Interviewer: The target is an Abi-like protein from Curtobacterium: MSSGDDEALLDLLTTGRMSSYSSATGSPSAALRLYEWNMHASASVMELTGIVEIVARNALDRELAAWARRRLDTPEWFGRAPLDQRGTRDVSKAEDRSRRAGAPGEHGRVVAELSFGFWRYLVGSRYHASLWVPDLHRAFPYGPRDLRARRREVERRMRELHFVRNRAAHHEPIHQRNLGRDLTFALELLGWVHPVAAEWAARVTTLRAVVDARPVTVRGG

The starting design is a 64-residue minibinder: GLAERLQKMSLDELRAEFEKLFKAFFAADGKSPEQIEEDWAVTAAFSAPFTMDEYRAVILRLNK

The two are predicted to dock like this:
């Protein structure tokens, strides 16, 4: 690609969008290569965090369903678990979306409508004493032995993966981020659910190859 | 020690002990009084139907 083509592309993508890449490199061509790499990194992050979301939410739902069976004689915890106002609204919206999808609120469809952010907040300190200690810790049986440590380390990993997934989804720069650590966090979290999940994700993720191919920058960081 | 004391407590005493331990736990973690009360409201709602044995178990697990 010629230098004239590079400058034309920078104009089409705009100075505002390209500023992070231009600041990290010394030429229009290098800025475009870093932008292209960031585009591939974002796709790989979405792929890997998608796996984490599905595996973690199903593990957490399984424990909530067990809680509901004990308390309510039904696996359906929706609208009945005394979540905070945010959690209650999230569940109500997920139930509404499931109904509008034309398959009346089957349990699995409602679960699929709950966002990564919902599941991240559910493992937060607010639910530590009342839900994590009695029940939710069993979603991550291969995690740290100490239940307080397990919750904090699960929450930390879900928080970081939620953040990087949101940046990737919004086409924001992630080239300054330690994506190798994000990869490690994802595989550890999956392994805490079950070692087979981590082994499978490690084989199929594209993020490792993307991290290894990161372009050299002149400004560091 | 603690397990024996918990066995002698009424349900109301167990709830009071759980609330006390919960609030001390988050105060040591640096949360403000307002944050602690918001967290307690959710915790109290989840734990309201706990049996005495369930309160004893969670208190023992939270006590370092």

Designer: Every structure and outcome here is predicted, and none comes from measurement.

Interviewer: How does alanine in place of the binder's Phe50 alter the interaction?

Designer: The predicted interaction is greatly diminished, so Phe50 stays. It sits in a loop and rests against the target's Arg71. With alanine, the binder cannot be placed reliably on the target, which suggests that a methyl group is too small to stand in for the ring.

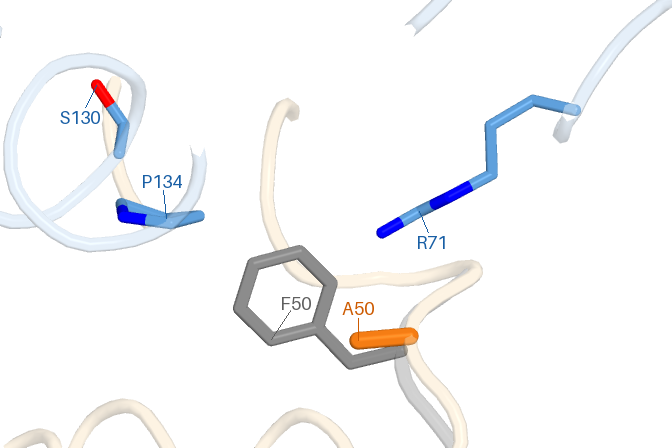
Alanine (orange) in place of Phe50 (gray), with the target's Arg71, Ser130 and Pro134 in blue. These views use one predicted model apiece and draw its polar contacts as dashes; some don't hold up in repeat predictions, and the text doesn't count them.

Interviewer: How is binding affected by glutamate in place of Asp29?

Designer: Positively, in the prediction, and this becomes the best design so far. Both acids form a salt bridge from helix 2 to the target's Arg148, while the binder's Val42 loses contact with the target's Arg126. Glutamate's extra methylene may fit more comfortably, but the contacts don't explain the gain.

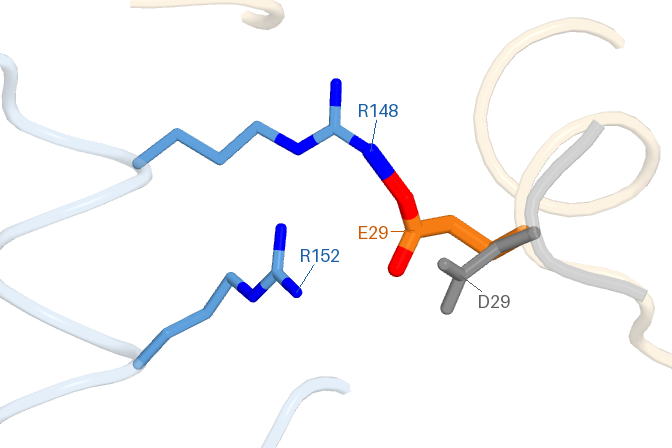
Glutamate in place of Asp29, with the target's Arg148 and Arg152.

Interviewer: Is isoleucine in place of Arg61 an upgrade?

Designer: No, more of a predicted sidegrade, so it isn't kept. Arg61, in helix 4, lies against the target's Val133 and Leu147. Isoleucine is hydrophobic like both of them, but it is shorter than arginine and reaches only Val133.

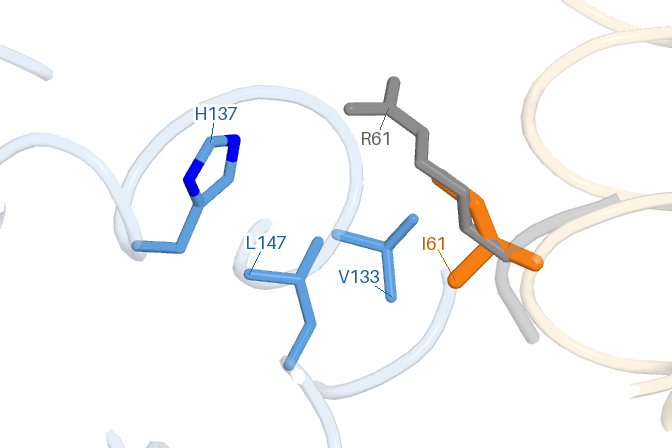
Isoleucine in place of Arg61, with the target's Val133, His137 and Leu147.

Interviewer: With tryptophan in place of Phe50, what outcome would you anticipate?

Designer: A large improvement in predicted binding, making this the best design so far. Before the swap, Phe50 leans on the target's Arg71 and Pro134. Tryptophan only grazes those residues, along with Ala129 and Ser130. The broader ring may cover this patch better, though such light contacts don't account for so large a gain.

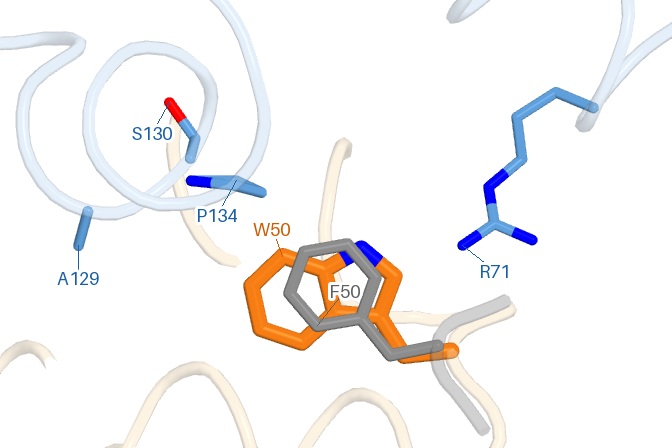
Tryptophan in place of Phe50, with the target's Arg71, Ala129, Ser130 and Pro134.

Interviewer: Does histidine in place of Asp39 reduce the binder's affinity?

Designer: Yes, it is expected to, so Asp39 stays. This helix 3 aspartate lies against the target's Arg126 and forms a salt bridge with it. Histidine still touches Arg126 but loses the bridge. It also gains a hydrogen bond to the target's Ser125, while the binder's Lys31 loses its own bond to that serine. Giving up the charge pair is the likely cost.

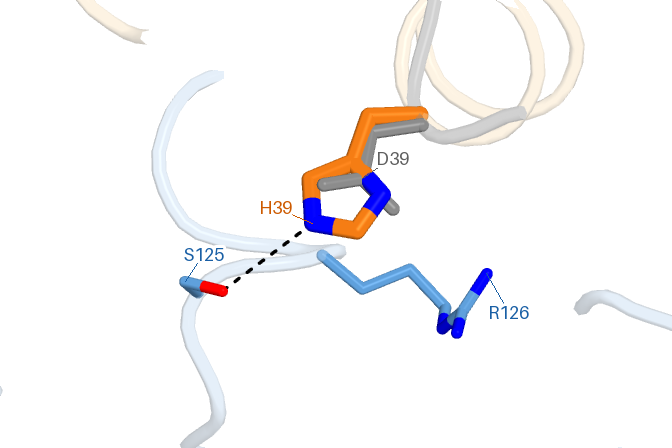
Histidine in place of Asp39, with the target's Ser125 and Arg126.

Interviewer: What's the verdict on glutamine in place of Thr43?

Designer: Unfavourable, with far weaker predicted binding, so Thr43 remains. Threonine sits in helix 3 against the target's Ser130, whereas the glutamine candidate has no dependable bound arrangement. Perhaps a spot suited to a compact side chain has no room for a long one.

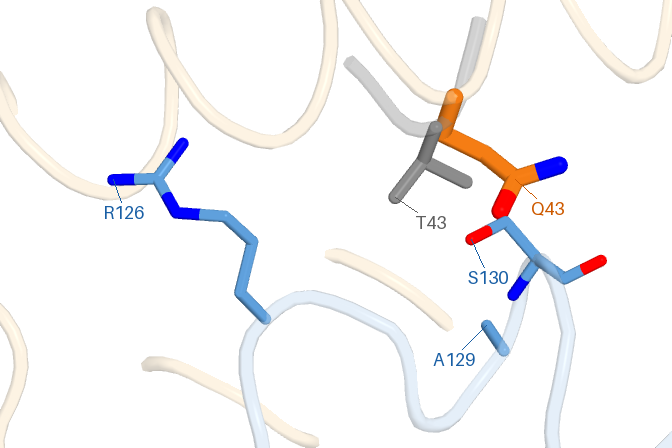
Glutamine in place of Thr43, with the target's Arg126, Ala129 and Ser130.

Interviewer: What does histidine in place of Phe46 do to the interaction?

Designer: The modelled interaction is sharply diminished, and the swap is dropped. Phe46 extends from helix 3 into a largely hydrophobic pocket formed by the target's Trp67, Ala81, Pro82, Leu83, Tyr127, Ser130 and Leu131. Histidine adds a hydrogen bond to the backbone of Ser130 but loses Ala81, Leu83 and Tyr127. New contacts from the binder's Val42 to the target's Leu83, and from Trp50 to the target's Pro134, don't compensate. The smaller, more polar ring probably fills the pocket poorly.

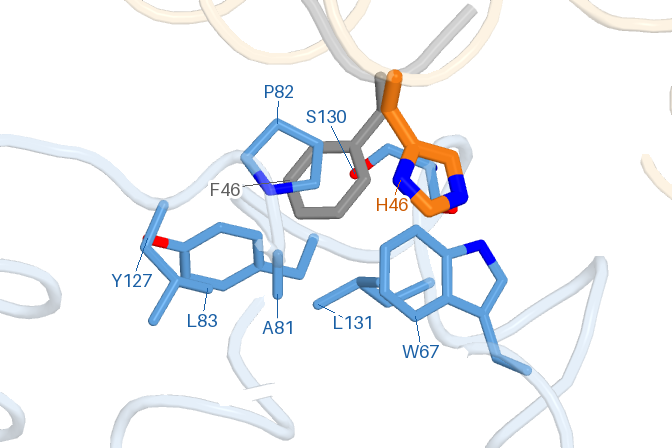
Histidine in place of Phe46, with the target's Trp67, Ala81, Pro82, Leu83, Tyr127, Ser130 and Leu131.

Interviewer: How is binding affected by valine in place of Phe25?

Designer: It isn't, really, according to the prediction, so Phe25 stays. Its ring, in helix 2, lies against the target's His128 and Arg148, while valine merely brushes Arg148. Those ring contacts apparently contribute little.

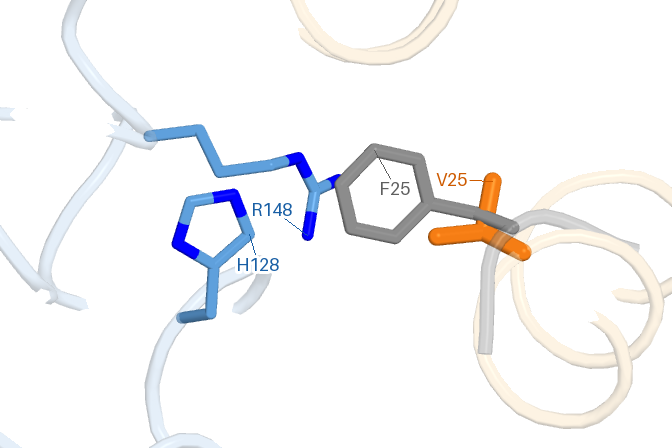
Valine in place of Phe25, with the target's His128 and Arg148.

Interviewer: Is glutamate in place of Arg61 an upgrade?

Designer: Yes, a predicted upgrade, and it becomes the best design so far. Just before the swap, Arg61 touches the target's Val133 and Leu147, with hydrogen bonds to His137 and the backbone of Val133. Glutamate keeps the packing, loses those bonds and sits near the target's Asp146, another negative charge. The binder's Val58 also loses contact with the target's Pro134. These changes look unhelpful, so the contacts leave the gain unexplained.

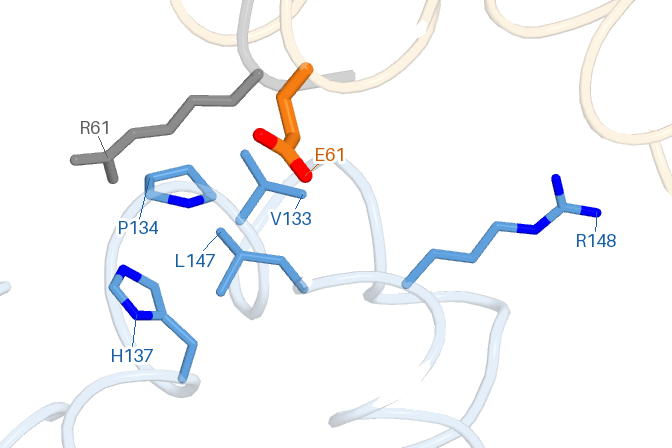
Glutamate in place of Arg61, with the target's Val133, Pro134, His137, Leu147 and Arg148.

Interviewer: What would you anticipate from aspartate in place of Glu29?

Designer: A steep decline in computed binding, so Glu29 is retained. Glutamate now both lies along the target's Arg148 and forms a salt bridge with it. Aspartate does neither and only skims the target's Ser125. This reversal costs more than the original swap gained, perhaps because the binder now carries Trp50 and Glu61.

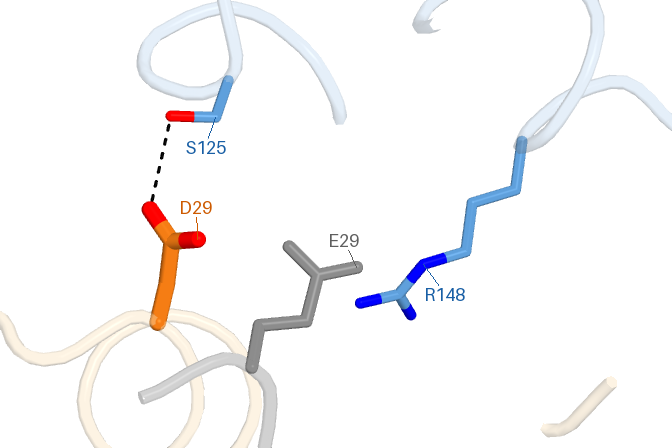
Aspartate in place of Glu29, with the target's Ser125 and Arg148.

Interviewer: Does tyrosine in place of Phe46 reduce affinity?

Designer: Yes, predicted affinity falls a long way, and Phe46 stays. Tyrosine makes hydrogen bonds to the target's Trp67 and Asp135 but, like histidine, loses Ala81, Leu83 and Tyr127. The binder's Ala45 also comes away from the target's Pro82. With either replacement, a polar group seems to shift the ring out of its snug fit.

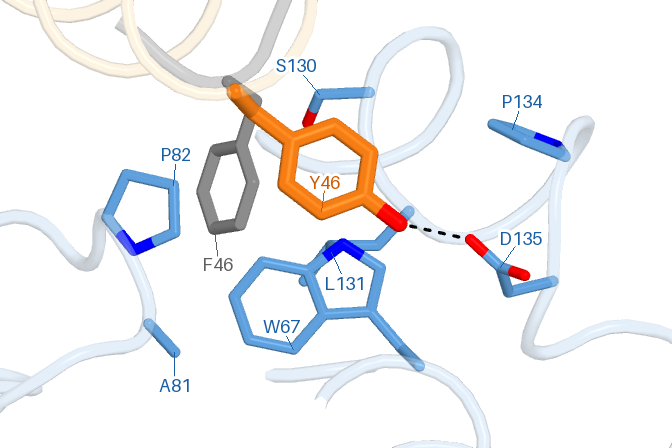
Tyrosine in place of Phe46, with the target's Trp67, Ala81, Pro82, Ser130, Leu131, Pro134 and Asp135.

Interviewer: What's the verdict on glutamate in place of Gln7?

Designer: Neutral. Predicted binding is essentially unchanged, and Gln7 remains. Neither side chain makes lasting contact with the target from this helix 1 position, which probably explains why the added charge matters so little.

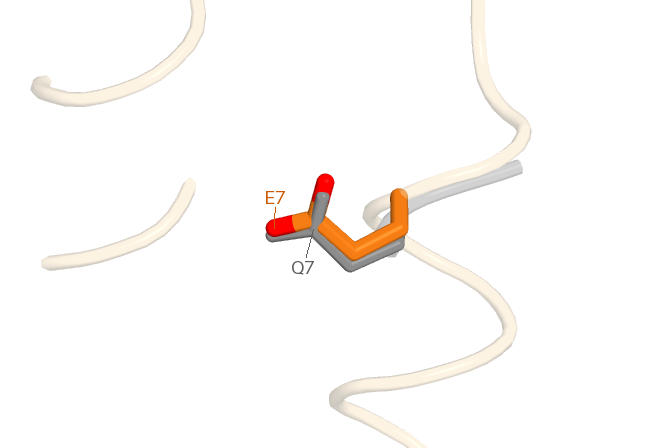
Glutamate in place of Gln7, with no target residue close enough to be drawn.

Interviewer: How does isoleucine in place of Glu29 alter the interaction?

Designer: It leaves the modelled interaction about the same, so Glu29 stays. Isoleucine cannot form glutamate's salt bridge and makes only glancing contact with the target's Arg148. The bridge therefore appears dispensable, and its loss alone cannot explain aspartate's poor showing. One possibility is that glutamate and isoleucine both suit the helix better than aspartate does.

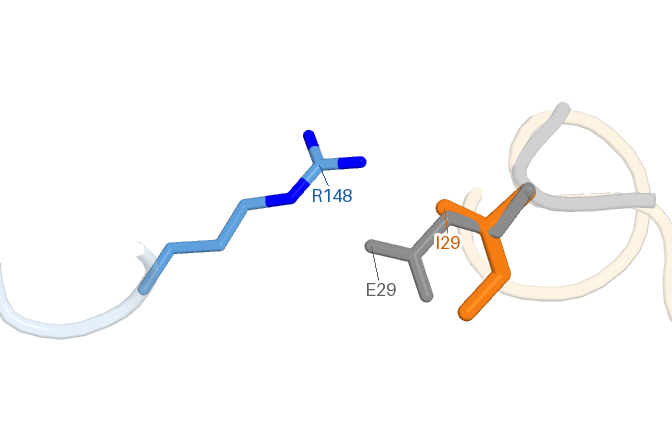
Isoleucine in place of Glu29, with the target's Arg148.

Interviewer: How is binding affected by tryptophan in place of Glu54?

Designer: Very negatively, by the prediction, so the swap is set aside. Glu54, in helix 4, forms a salt bridge with the target's Arg71, whereas tryptophan settles against Pro134. The binder's Pro49 and Val58 gain contacts with Arg71 and Pro134, respectively. However, its Glu29 and Glu38 lose their salt bridges to the target's Arg148 and Arg126, and its Lys31 loses the hydrogen bond to Ser125. Such widespread changes suggest that trading the acid for a bulky ring shifts the whole binder.

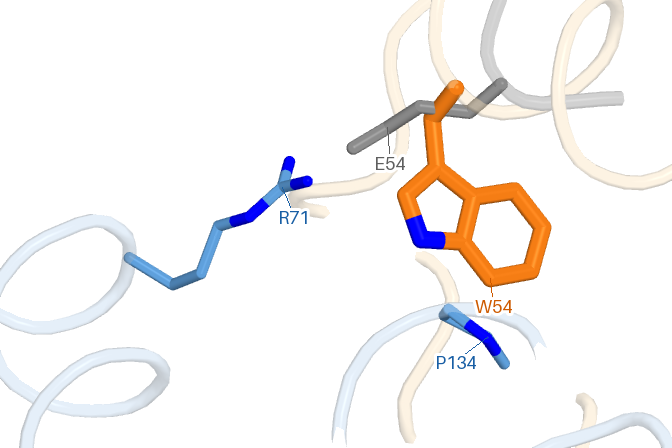
Tryptophan in place of Glu54, with the target's Arg71 and Pro134.

Interviewer: Is glutamine in place of Glu61 an upgrade?

Designer: No, it is predicted to be a sidegrade, and Glu61 stays. Glutamine keeps the contacts with the target's Val133 and Leu147 and removes the like charge near Asp146, so negative charge seems neither necessary nor very costly here. Since isoleucine only matches arginine in an earlier candidate, a medium-length polar side chain may be what suits this position.

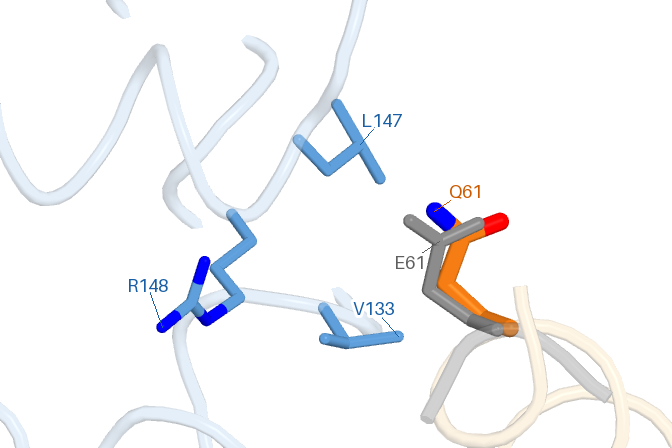
Glutamine in place of Glu61, with the target's Val133, Leu147 and Arg148.

Interviewer: Which candidate is best overall?

Designer: The one with glutamate in place of Asp29, tryptophan in place of Phe50 and glutamate in place of Arg61. It is predicted to bind far better than the starting design, with a confidently modelled interface.

Its sequence is: GLAERLQKMSLDELRAEFEKLFKAFFAAEGKSPEQIEEDWAVTAAFSAPWTMDEYRAVILELNK

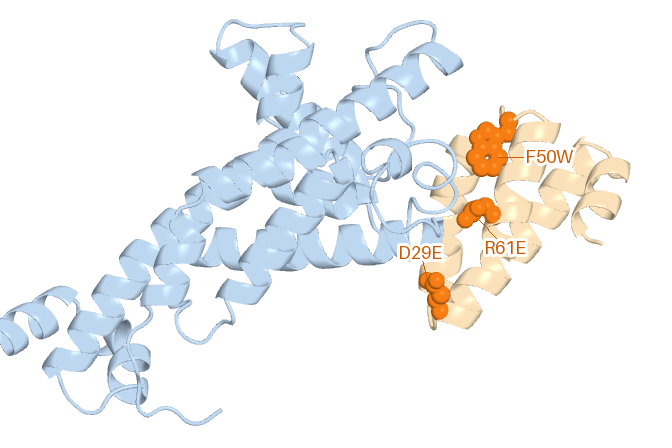
The whole complex, with the target pale blue, the binder pale orange and the binder's Glu29, Trp50 and Glu61 as orange spheres.

Interviewer: What does this target want from a binder?

Designer: The predictions favor a hydrophobic centre flanked by acids that meet the target's arginines. At the centre, the binder's Phe46 fills the pocket around the target's Trp67, Tyr127 and Leu131. Nearby, they favor compact Thr43 against the target's Ser130 and a large aromatic at binder position 50, where tryptophan does best of those tried and ends up against the target's Pro134. The acids that appear to matter most are the binder's Asp39 and Glu54, paired with the target's Arg126 and Arg71.

Other binder positions allow more choice. Position 29 takes glutamate or isoleucine, position 61 does best with glutamate or glutamine, and position 25 tolerates valine. The predictions argue against polar rings at 46, even when they add hydrogen bonds, and against alanine at 50, glutamine at 43, aspartate at 29, or trading the acids at 39 and 54 for rings.